Side-chain swaps in a minibinder against a Deinococcus RNase III inhibitor

The starting design was an 84-residue minibinder that lay with its second and third helices against the target, an RNase III inhibitor from Deinococcus. All structures and effects on binding were computed, not measured.

Target sequence: MLQLVQGNIAGETSCAVATAANASLVGGGGVDGVIHRAAGPELLRAVRRIGGTPTGTAVVTPAFDLSRQGVRYVIHAVGPVWRGGNAGEAEALAGAYRASLRLAREQGCASVSLPSLSTGVYGYPPEKAAPIAVRTILDDLEHNGDLEVRLVLYGAEMLQTFERALAEAQG

Starting design: GLENAFEELKELFEDDPDLQDLIDDIEKFFEEMKEELKGNEEVVDRLIDQHAEFLAFQFEEKGYVVEPEEFRKELREMWERIRQ

Predicted complex (target, then binder):
Amino acid sequence: MLQLVQGNIAGETSCAVATAANASLVGGGGVDGVIHRAAGPELLRAVRRIGGTPTGTAVVTPAFDLSRQGVRYVIHAVGPVWRGGNAGEAEALAGAYRASLRLAREQGCASVSLPSLSTGVYGYPPEKAAPIAVRTILDDLEHNGDLEVRLVLYGAEMLQTFERALAEAQG
Amino acid sequence: GLENAFEELKELFEDDPDLQDLIDDIEKFFEEMKEELKGNEEVVDRLIDQHAEFLAFQFEEKGYVVEPEEFRKELREMWERIRQ
């Protein structure tokens, strides 16, 4: 089941919560900054031990201070930098979402909260990213079993963009 | 590069391997992303702002008060060296 939610992903209570990480797992701004602030300093130490993960993939850590609200895992998903659409960005974006859903299931989670990957500082046009995200999640739910997926979107404009993509995918 | 630009700040936290590692890892991130970031000045500017704020936050968690603007300046100098 896929739900679109307007909100702050650091307030989510799903079993797994994904952040929009960079390939070096060094923290930063946007979703990743918010998640690092909420999870506390042990999160950065944990991802440093992992050392990085390629664009289009994801890794998982404990939730640290986010466990106070019931979150068990943080998924560090790495979407692409937008370079105009001819550098494999669509496949990398879809890959990051697929890896996040796979990791949530592997940890035994029945629920996962995901952000809009790459549409912040990395510049992926939301109207191009949203269909990829929605179709990737719906395809995964069809083929790999049910999972409560919440796509958490920071603002009303982003929510509206994803709502249009979801309506098109279902119509 | 970043090592030289951060020398004065390094003396403030030289016994803190977490912060030293973070600074090194951020430089490596920009080096590895060099080809993807060249010509993307708006992306570079926003990444520098974001990482400067993140560094200030991580230093504050360790008890060091450093303004984000100091990190912005250092990261900009670091990027100038990396892209050339």
């Amino acid at each position: 089941m896929l739900q679109l939610v307007q909100g702050n992903i650091a307030g989510e209570t799903s079993c797994a919560v994904a952040t929009a990480a960079n390939a070096s797992l060094v923290g930063g701004g946007g979703v990743d900054g918010v998640i690092h602030r909420a999870a506390g300093p042990e999160l950065l130490r944990a991802v440093r031990r992992i050392g990085g993960t390629p664009t289009g993939t994801a890794v998982v850590t404990p939730a640290f201070d986010l466990s106070r609200q019931g979150v068990r895992y943080v998924i560090h998903a790495v979407g692409p930098v937008w370079r105009g659409g001819n550098a494999g960005e669509a496949e990398a974006l879809a890959g990051a979402y697929r890896a996040s859903l796979r990791l949530a299931r592997e940890q035994g989670c029945a629920s996962v909260s995901l952000p809009s990957l790459s549409t912040g500082v990395y510049g992926y046009p939301p109207e191009k990213a949203a269909p990829i995200a929605v179709r990737t999640i719906l395809d995964d739910l069809e083929h790999n079993g049910d999972l409560e997926v919440r796509l958490v979107l920071y603002g009303a404009e982003m929510l509206q963009t994803f709502e249009r993509a979801l309506a098109e995918a279902q119509g | 590069g970043l090592e030289n630009a951060f020398e004065e700040l390094k003396e403030l936290f030289e016994d803190d391997p977490d912060l030293q590692d973070l600074i090194d890892d951020i430089e490596k991130f920009f080096e590895e992303m060099k080809e993807e970031l060249k010509g993307n000045e708006e992306v570079v500017d926003r990444l520098i702002d974001q990482h400067a704020e993140f560094l200030a936050f991580q230093f504050e968690e360790k008890g060091y008060v450093v303004e984000p603007e100091e990190f912005r300046k250092e990261l900009r100098e670091m990027w100038e060296r990396i892209r050339q």

The site comprised the target loop from N22 to G29, loops around V81 and V121, and a helical surface bearing H36, R37, L44, R45 and R48. Binder helix 2 set acidic residues against target R45 and R48 and nonpolar ones against V26 and L44. Helix 3 ran from target V121 across the glycines G27 to G29 toward R37. Each candidate was compared with the parent sequence, meaning the best design at that point, and a swap was carried forward only where stated.

1. The first candidate carried M33Y, at a helix 2 methionine that only grazed target V81. The mutation severely compromised predicted affinity. The tyrosine packed against target A23 and V81 and hydrogen-bonded to T55, while binder D25 gained contact with target V26. These added contacts did not explain the loss.

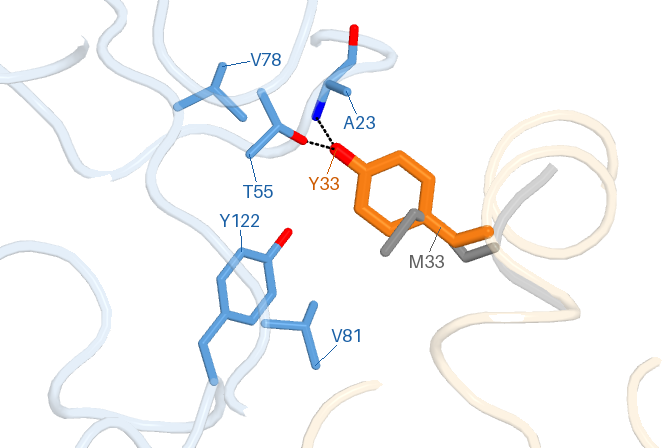
M33Y is shown near target A23, T55 and V81, with the old side chain in gray, the new one in orange and target residues in blue. In every panel, a dashed line is a polar contact in that particular model; some don't hold up in repeat predictions, and the text doesn't count them.

2. L47W enlarged a helix 3 leucine that rested against target V121 and Y122. This swap worsened modelled binding greatly. No reliable pose emerged, possibly because the indole was too large for the space beside that loop.

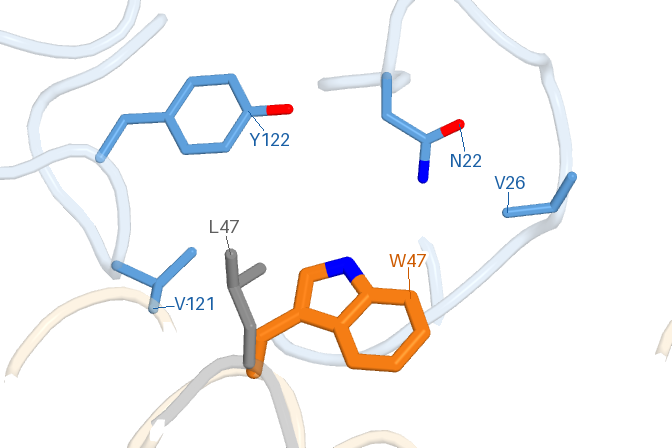
L47W is overlaid on the parent pose, with target N22, V26, V121 and Y122.

3. F54Y added a hydroxyl to a helix 3 ring that lay against target G27, G28, H36 and L44. It rendered the binder far less potent in the prediction. The complex could not be modelled with confidence. An enclosed ring may have had no room for a hydroxyl, or no partner to repay its removal from water.

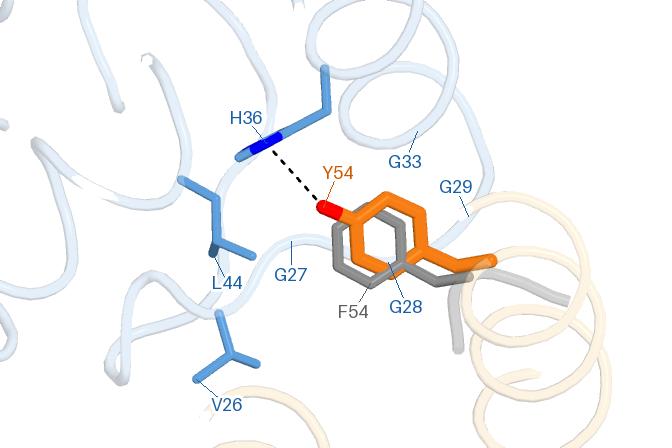
F54Y is shown among target G27, G28, H36 and L44.

4. D18M replaced a helix 2 aspartate that formed a salt bridge with target R45. Introduced into the parent sequence, the change sharply impaired computed binding. Methionine only brushed target L44, and binder D21 no longer packed against target R48. A neutral chain apparently could not stand in for the charge pair at this basic patch.

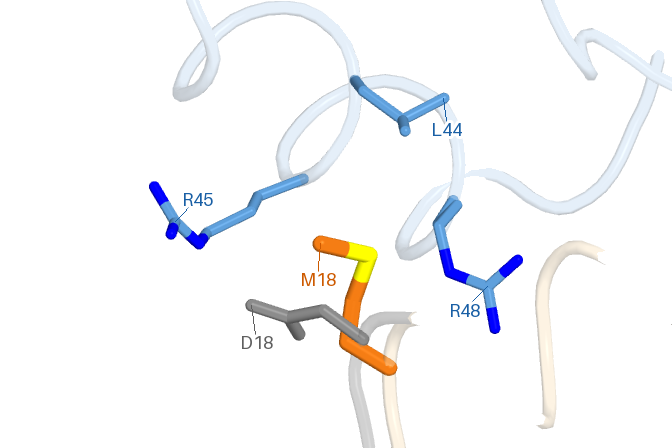
D18M is shown beside target L44, R45 and R48.

5. H51Q altered a helix 3 histidine that hydrogen-bonded to the backbone of target G27 and leaned on G28. The mutation boosted predicted affinity and was carried forward. Glutamine kept the hydrogen bond without the G28 packing. Its flexible amide may have reached the backbone with less strain than the rigid ring.

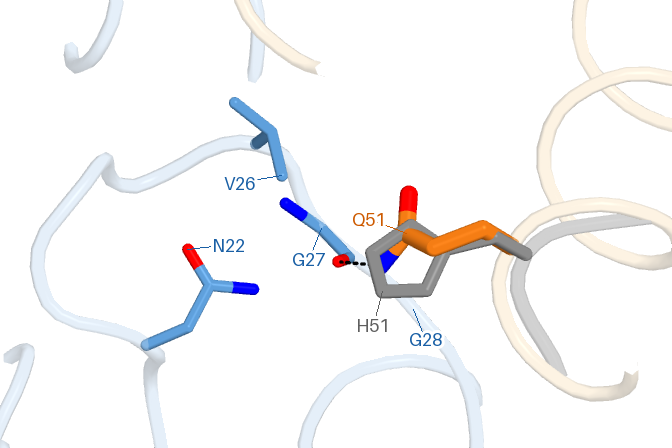
H51Q is shown with target N22, V26, G27 and G28.

6. F54L, made in the parent sequence now bearing Q51, removed the ring that met target G27, G28, H36 and L44. The swap made expected binding much worse. No dependable pose was found. Branched leucine probably matched the exposed glycine backbone less well than a flat ring, despite being similarly nonpolar.

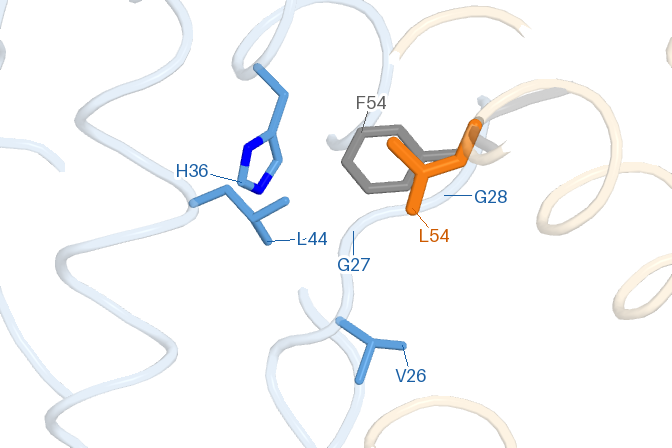
F54L is overlaid on the parent pose, with target G27, G28, H36 and L44.

7. R46Q shortened and neutralized a helix 3 arginine that lay against target V121. It left the binder far less potent in the model. With the pose uncertain, the cause could have been the loss of either the long aliphatic stem or the charge.

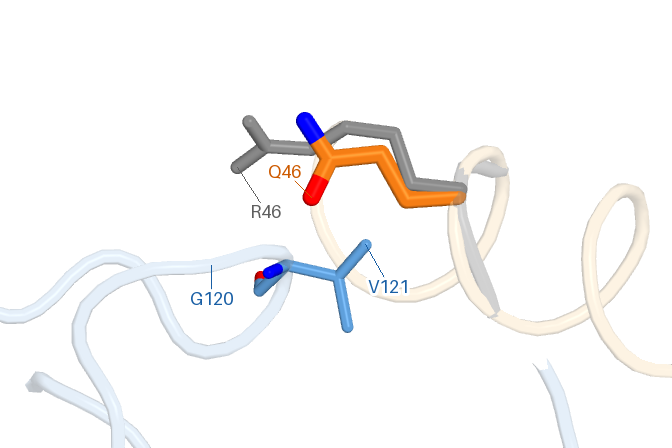
R46Q is overlaid on the parent pose, beside target G120 and V121.

8. Q50L made a helix 3 position nonpolar where glutamine had touched target G29 and V121. Placed in the parent sequence, the change impaired predicted binding. Leucine touched the same residues, so the contacts gave no clear cause, although a bulky nonpolar group may have been a poor neighbour for the loop's polar backbone.

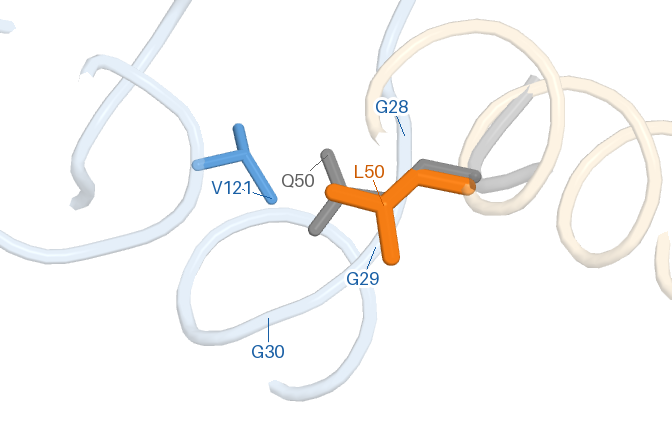
Q50L is shown with target G28, G29, G30 and V121.

9. F29G removed a helix 2 side chain that covered target N22 and S24. The mutation heavily compromised computed affinity. Glycine kept only a faint contact with target S24. Lost packing was the likely cause, perhaps compounded by glycine's tendency to destabilize helices.

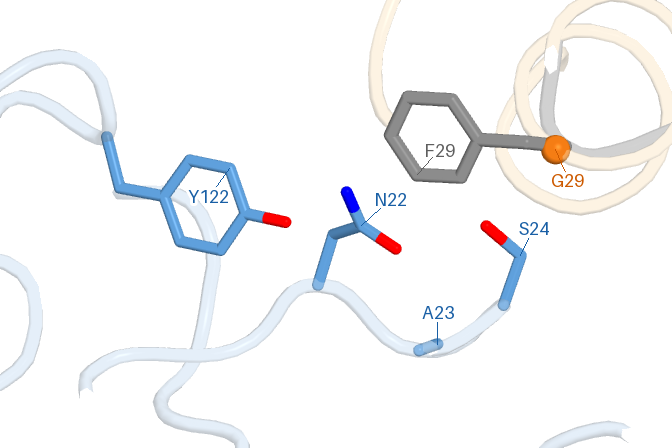
F29G is shown near target N22, A23, S24 and Y122.

10. D21Y put an aromatic ring on helix 2 where aspartate had lain against target R48. This swap worsened modelled binding by a wide margin. The binder could not be placed reliably, which suggested that a small acidic residue suited the arginine better than a large neutral one.

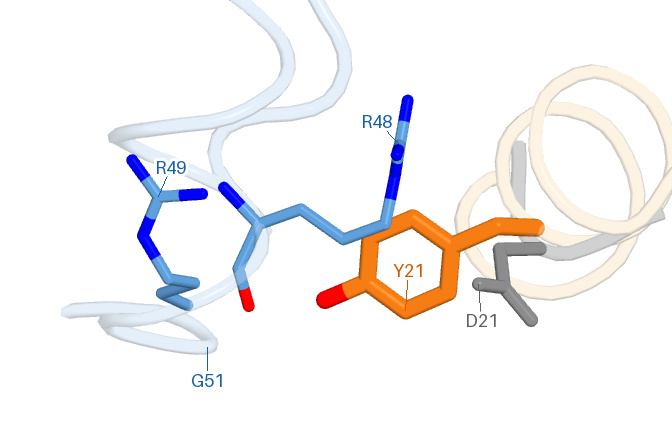
D21Y is overlaid on the parent pose, with target R48, R49 and G51.

11. F29V substituted a small branched residue for the ring that contacted target N22 and S24. It was predicted to render the binder much less potent. Valine packed against target V26 instead. Binder D25 and M33 gained contacts with target V26 and Y122, respectively, while binder L22 and L47 lost theirs with target L44 and Y122. Like glycine, valine seemed too short to cover the ring's patch.

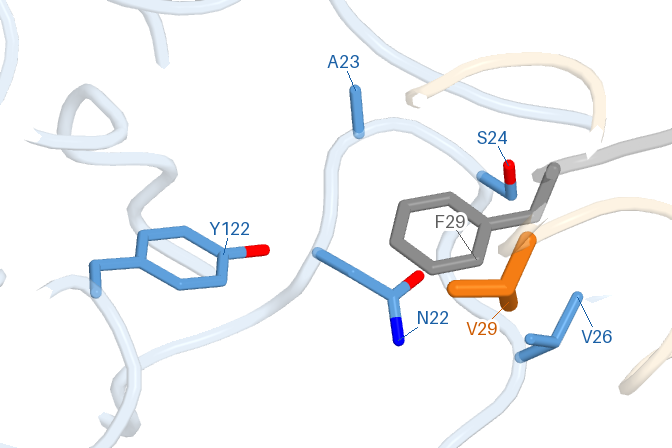
F29V is shown with target N22, S24, V26 and Y122.

12. Q51Y replaced the glutamine that hydrogen-bonded to the backbone of target G27. Swapped into the parent sequence, it strongly impaired expected binding. Tyrosine kept that bond, added another to target N22 and packed along V26, G27 and G28. Binder D25 gained contact with target V26, but binder L47 lost target Y122. The large ring may have shifted the helices at a cost that its new contacts did not repay.

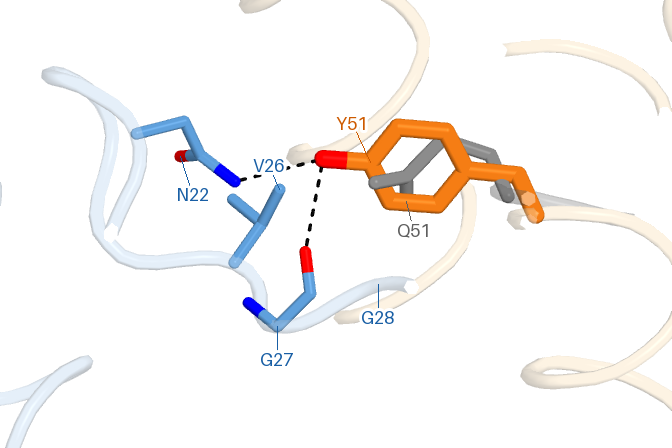
Q51Y is shown beside target N22, V26, G27 and G28.

13. E36Y changed a helix 2 glutamate that made only glancing contact with target R83. The mutation greatly compromised predicted affinity. No trustworthy pose resulted. Attraction between opposite charges, which needs no close packing, may have mattered more than the sparse contact implied.

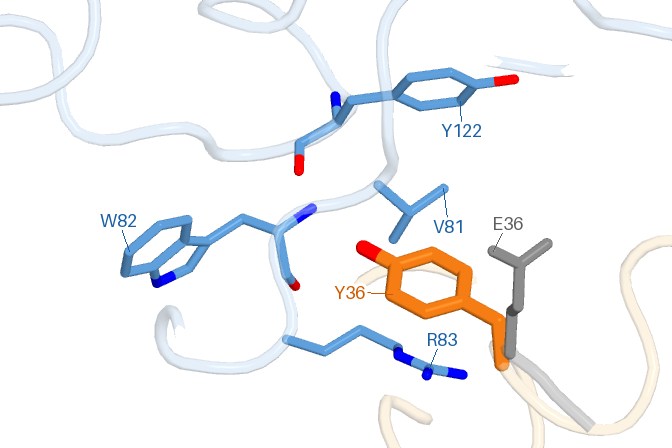
E36Y is overlaid on the parent pose, near target V81, W82 and R83.

14. F54N placed a small amide where the ring had met target G27, G28, H36 and L44. The swap worsened computed binding, though less drastically than tyrosine or leucine had. Asparagine hydrogen-bonded to the backbone of target V26 and still touched G28. That bond may have partly offset the lost packing against target G27, H36 and L44.

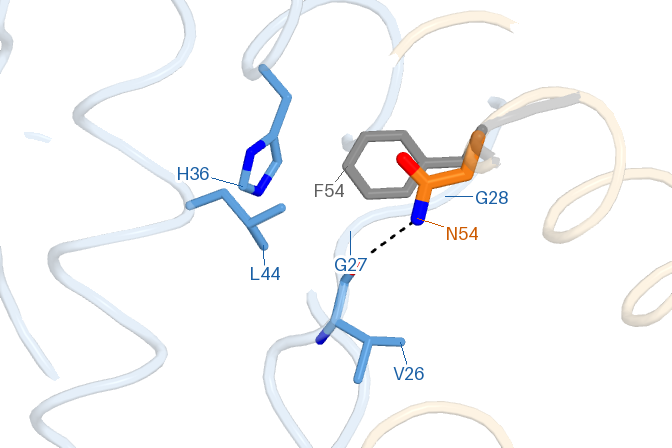
F54N is shown among target V26, G27, G28, H36 and L44.

15. F57H exchanged a helix 3 phenylalanine that rested on target R37. It made the binder far less potent in the calculation. The pose was left in doubt. The smaller, more polar histidine was plausibly a poorer partner for arginine, which can stack on a phenyl ring.

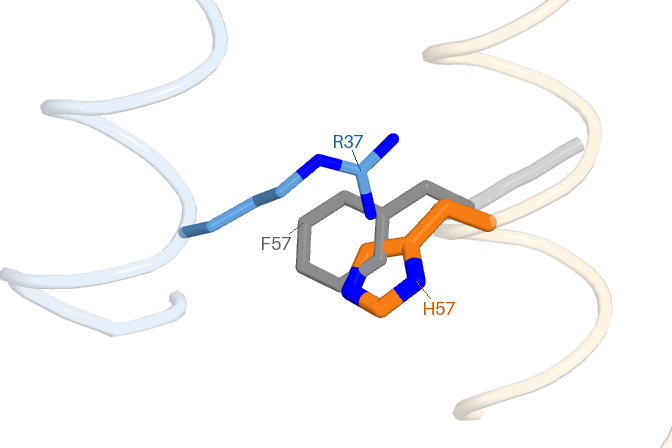
F57H is overlaid on the parent pose, next to target R37.

16. V43H enlarged a helix 3 valine that lightly touched target V81 and V121. Built into the parent sequence, the change severely impaired modelled binding. The binder adopted a different pose, with histidine against target W82 and R83, perhaps because the original arrangement had no room for the ring.

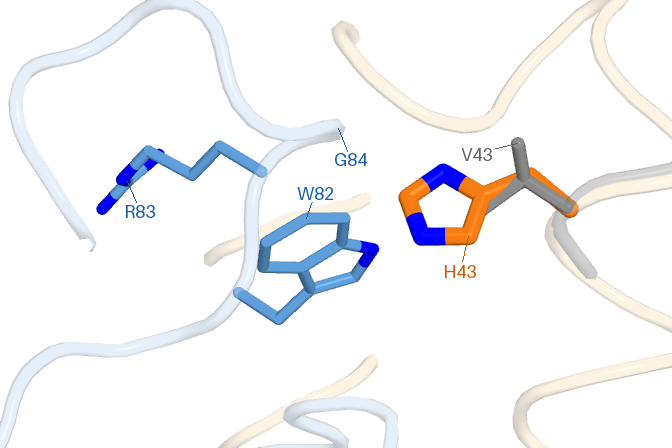
V43H is shown with target W82, R83 and G84, with the parent binder overlaid on the new pose.

17. Q51I removed the amide that bonded to the backbone of target G27. The mutation compromised predicted affinity. Isoleucine made no persistent contact with the target, and its inability to form the side-chain hydrogen bond was the likely reason.

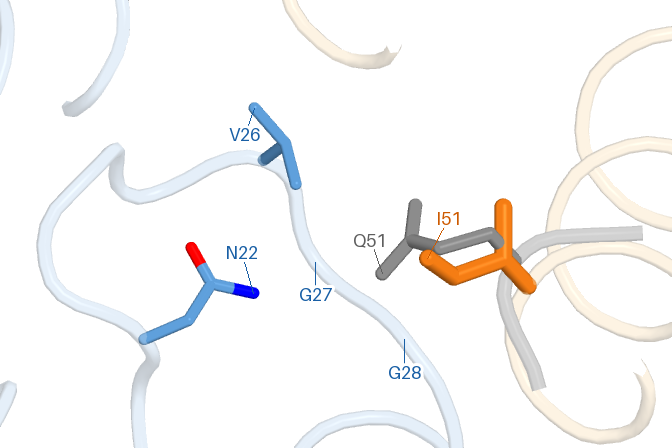
Q51I is shown near target N22, V26, G27 and G28.

18. Q50S shortened the glutamine that lay against target G29 and V121. This swap improved computed binding greatly and was kept. Serine hydrogen-bonded to the backbone of target G29, and the two main chains also bonded directly. Binder V43 took over from L47 in packing against target Y122. Given the loss with leucine, a small polar residue probably allowed a closer approach to the loop while satisfying its backbone.

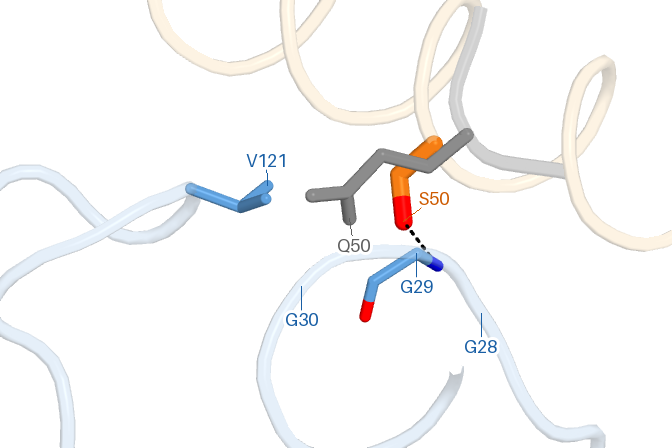
Q50S is shown beside target G28, G29, G30 and V121.

The best design overall was H51Q/Q50S. Its interface was modelled with confidence, and its predicted binding was far better than that of the starting design.

Final design: GLENAFEELKELFEDDPDLQDLIDDIEKFFEEMKEELKGNEEVVDRLIDSQAEFLAFQFEEKGYVVEPEEFRKELREMWERIRQ

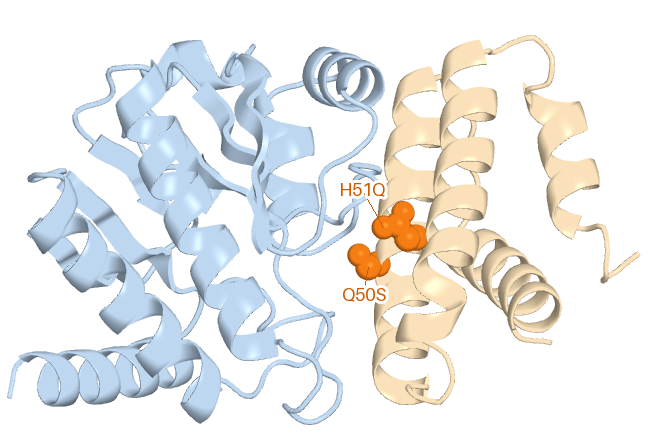
The final complex is shown with the target in pale blue, the binder in pale orange and the H51Q/Q50S side chains as orange spheres.

The predictions favored a binder that met the target's glycine-rich loop with modestly sized polar side chains able to bond to its backbone: serine at binder position 50 for target G29, and glutamine at 51 for target G27. Aliphatic replacements fared worse at both positions, and tyrosine at 51 fared much worse. Around this centre, the models preferred phenylalanine at binder position 54 against the target glycines, H36 and L44, at 29 against target N22, S24 and V26, and at 57 against target R37.

They also favored keeping binder D18, D21 and E36 acidic opposite target R45, R48 and R83. Near the target's V81 and V121 loops, they preferred the nonaromatic binder residues M33, V43 and L47 and the long side chain of R46. Each of these preferences, like that at position 57, rested on a single alternative. The changes to avoid were removing those charges, altering the phenyl rings and introducing bulky rings elsewhere in the interface, which lowered predicted affinity even when they added contacts.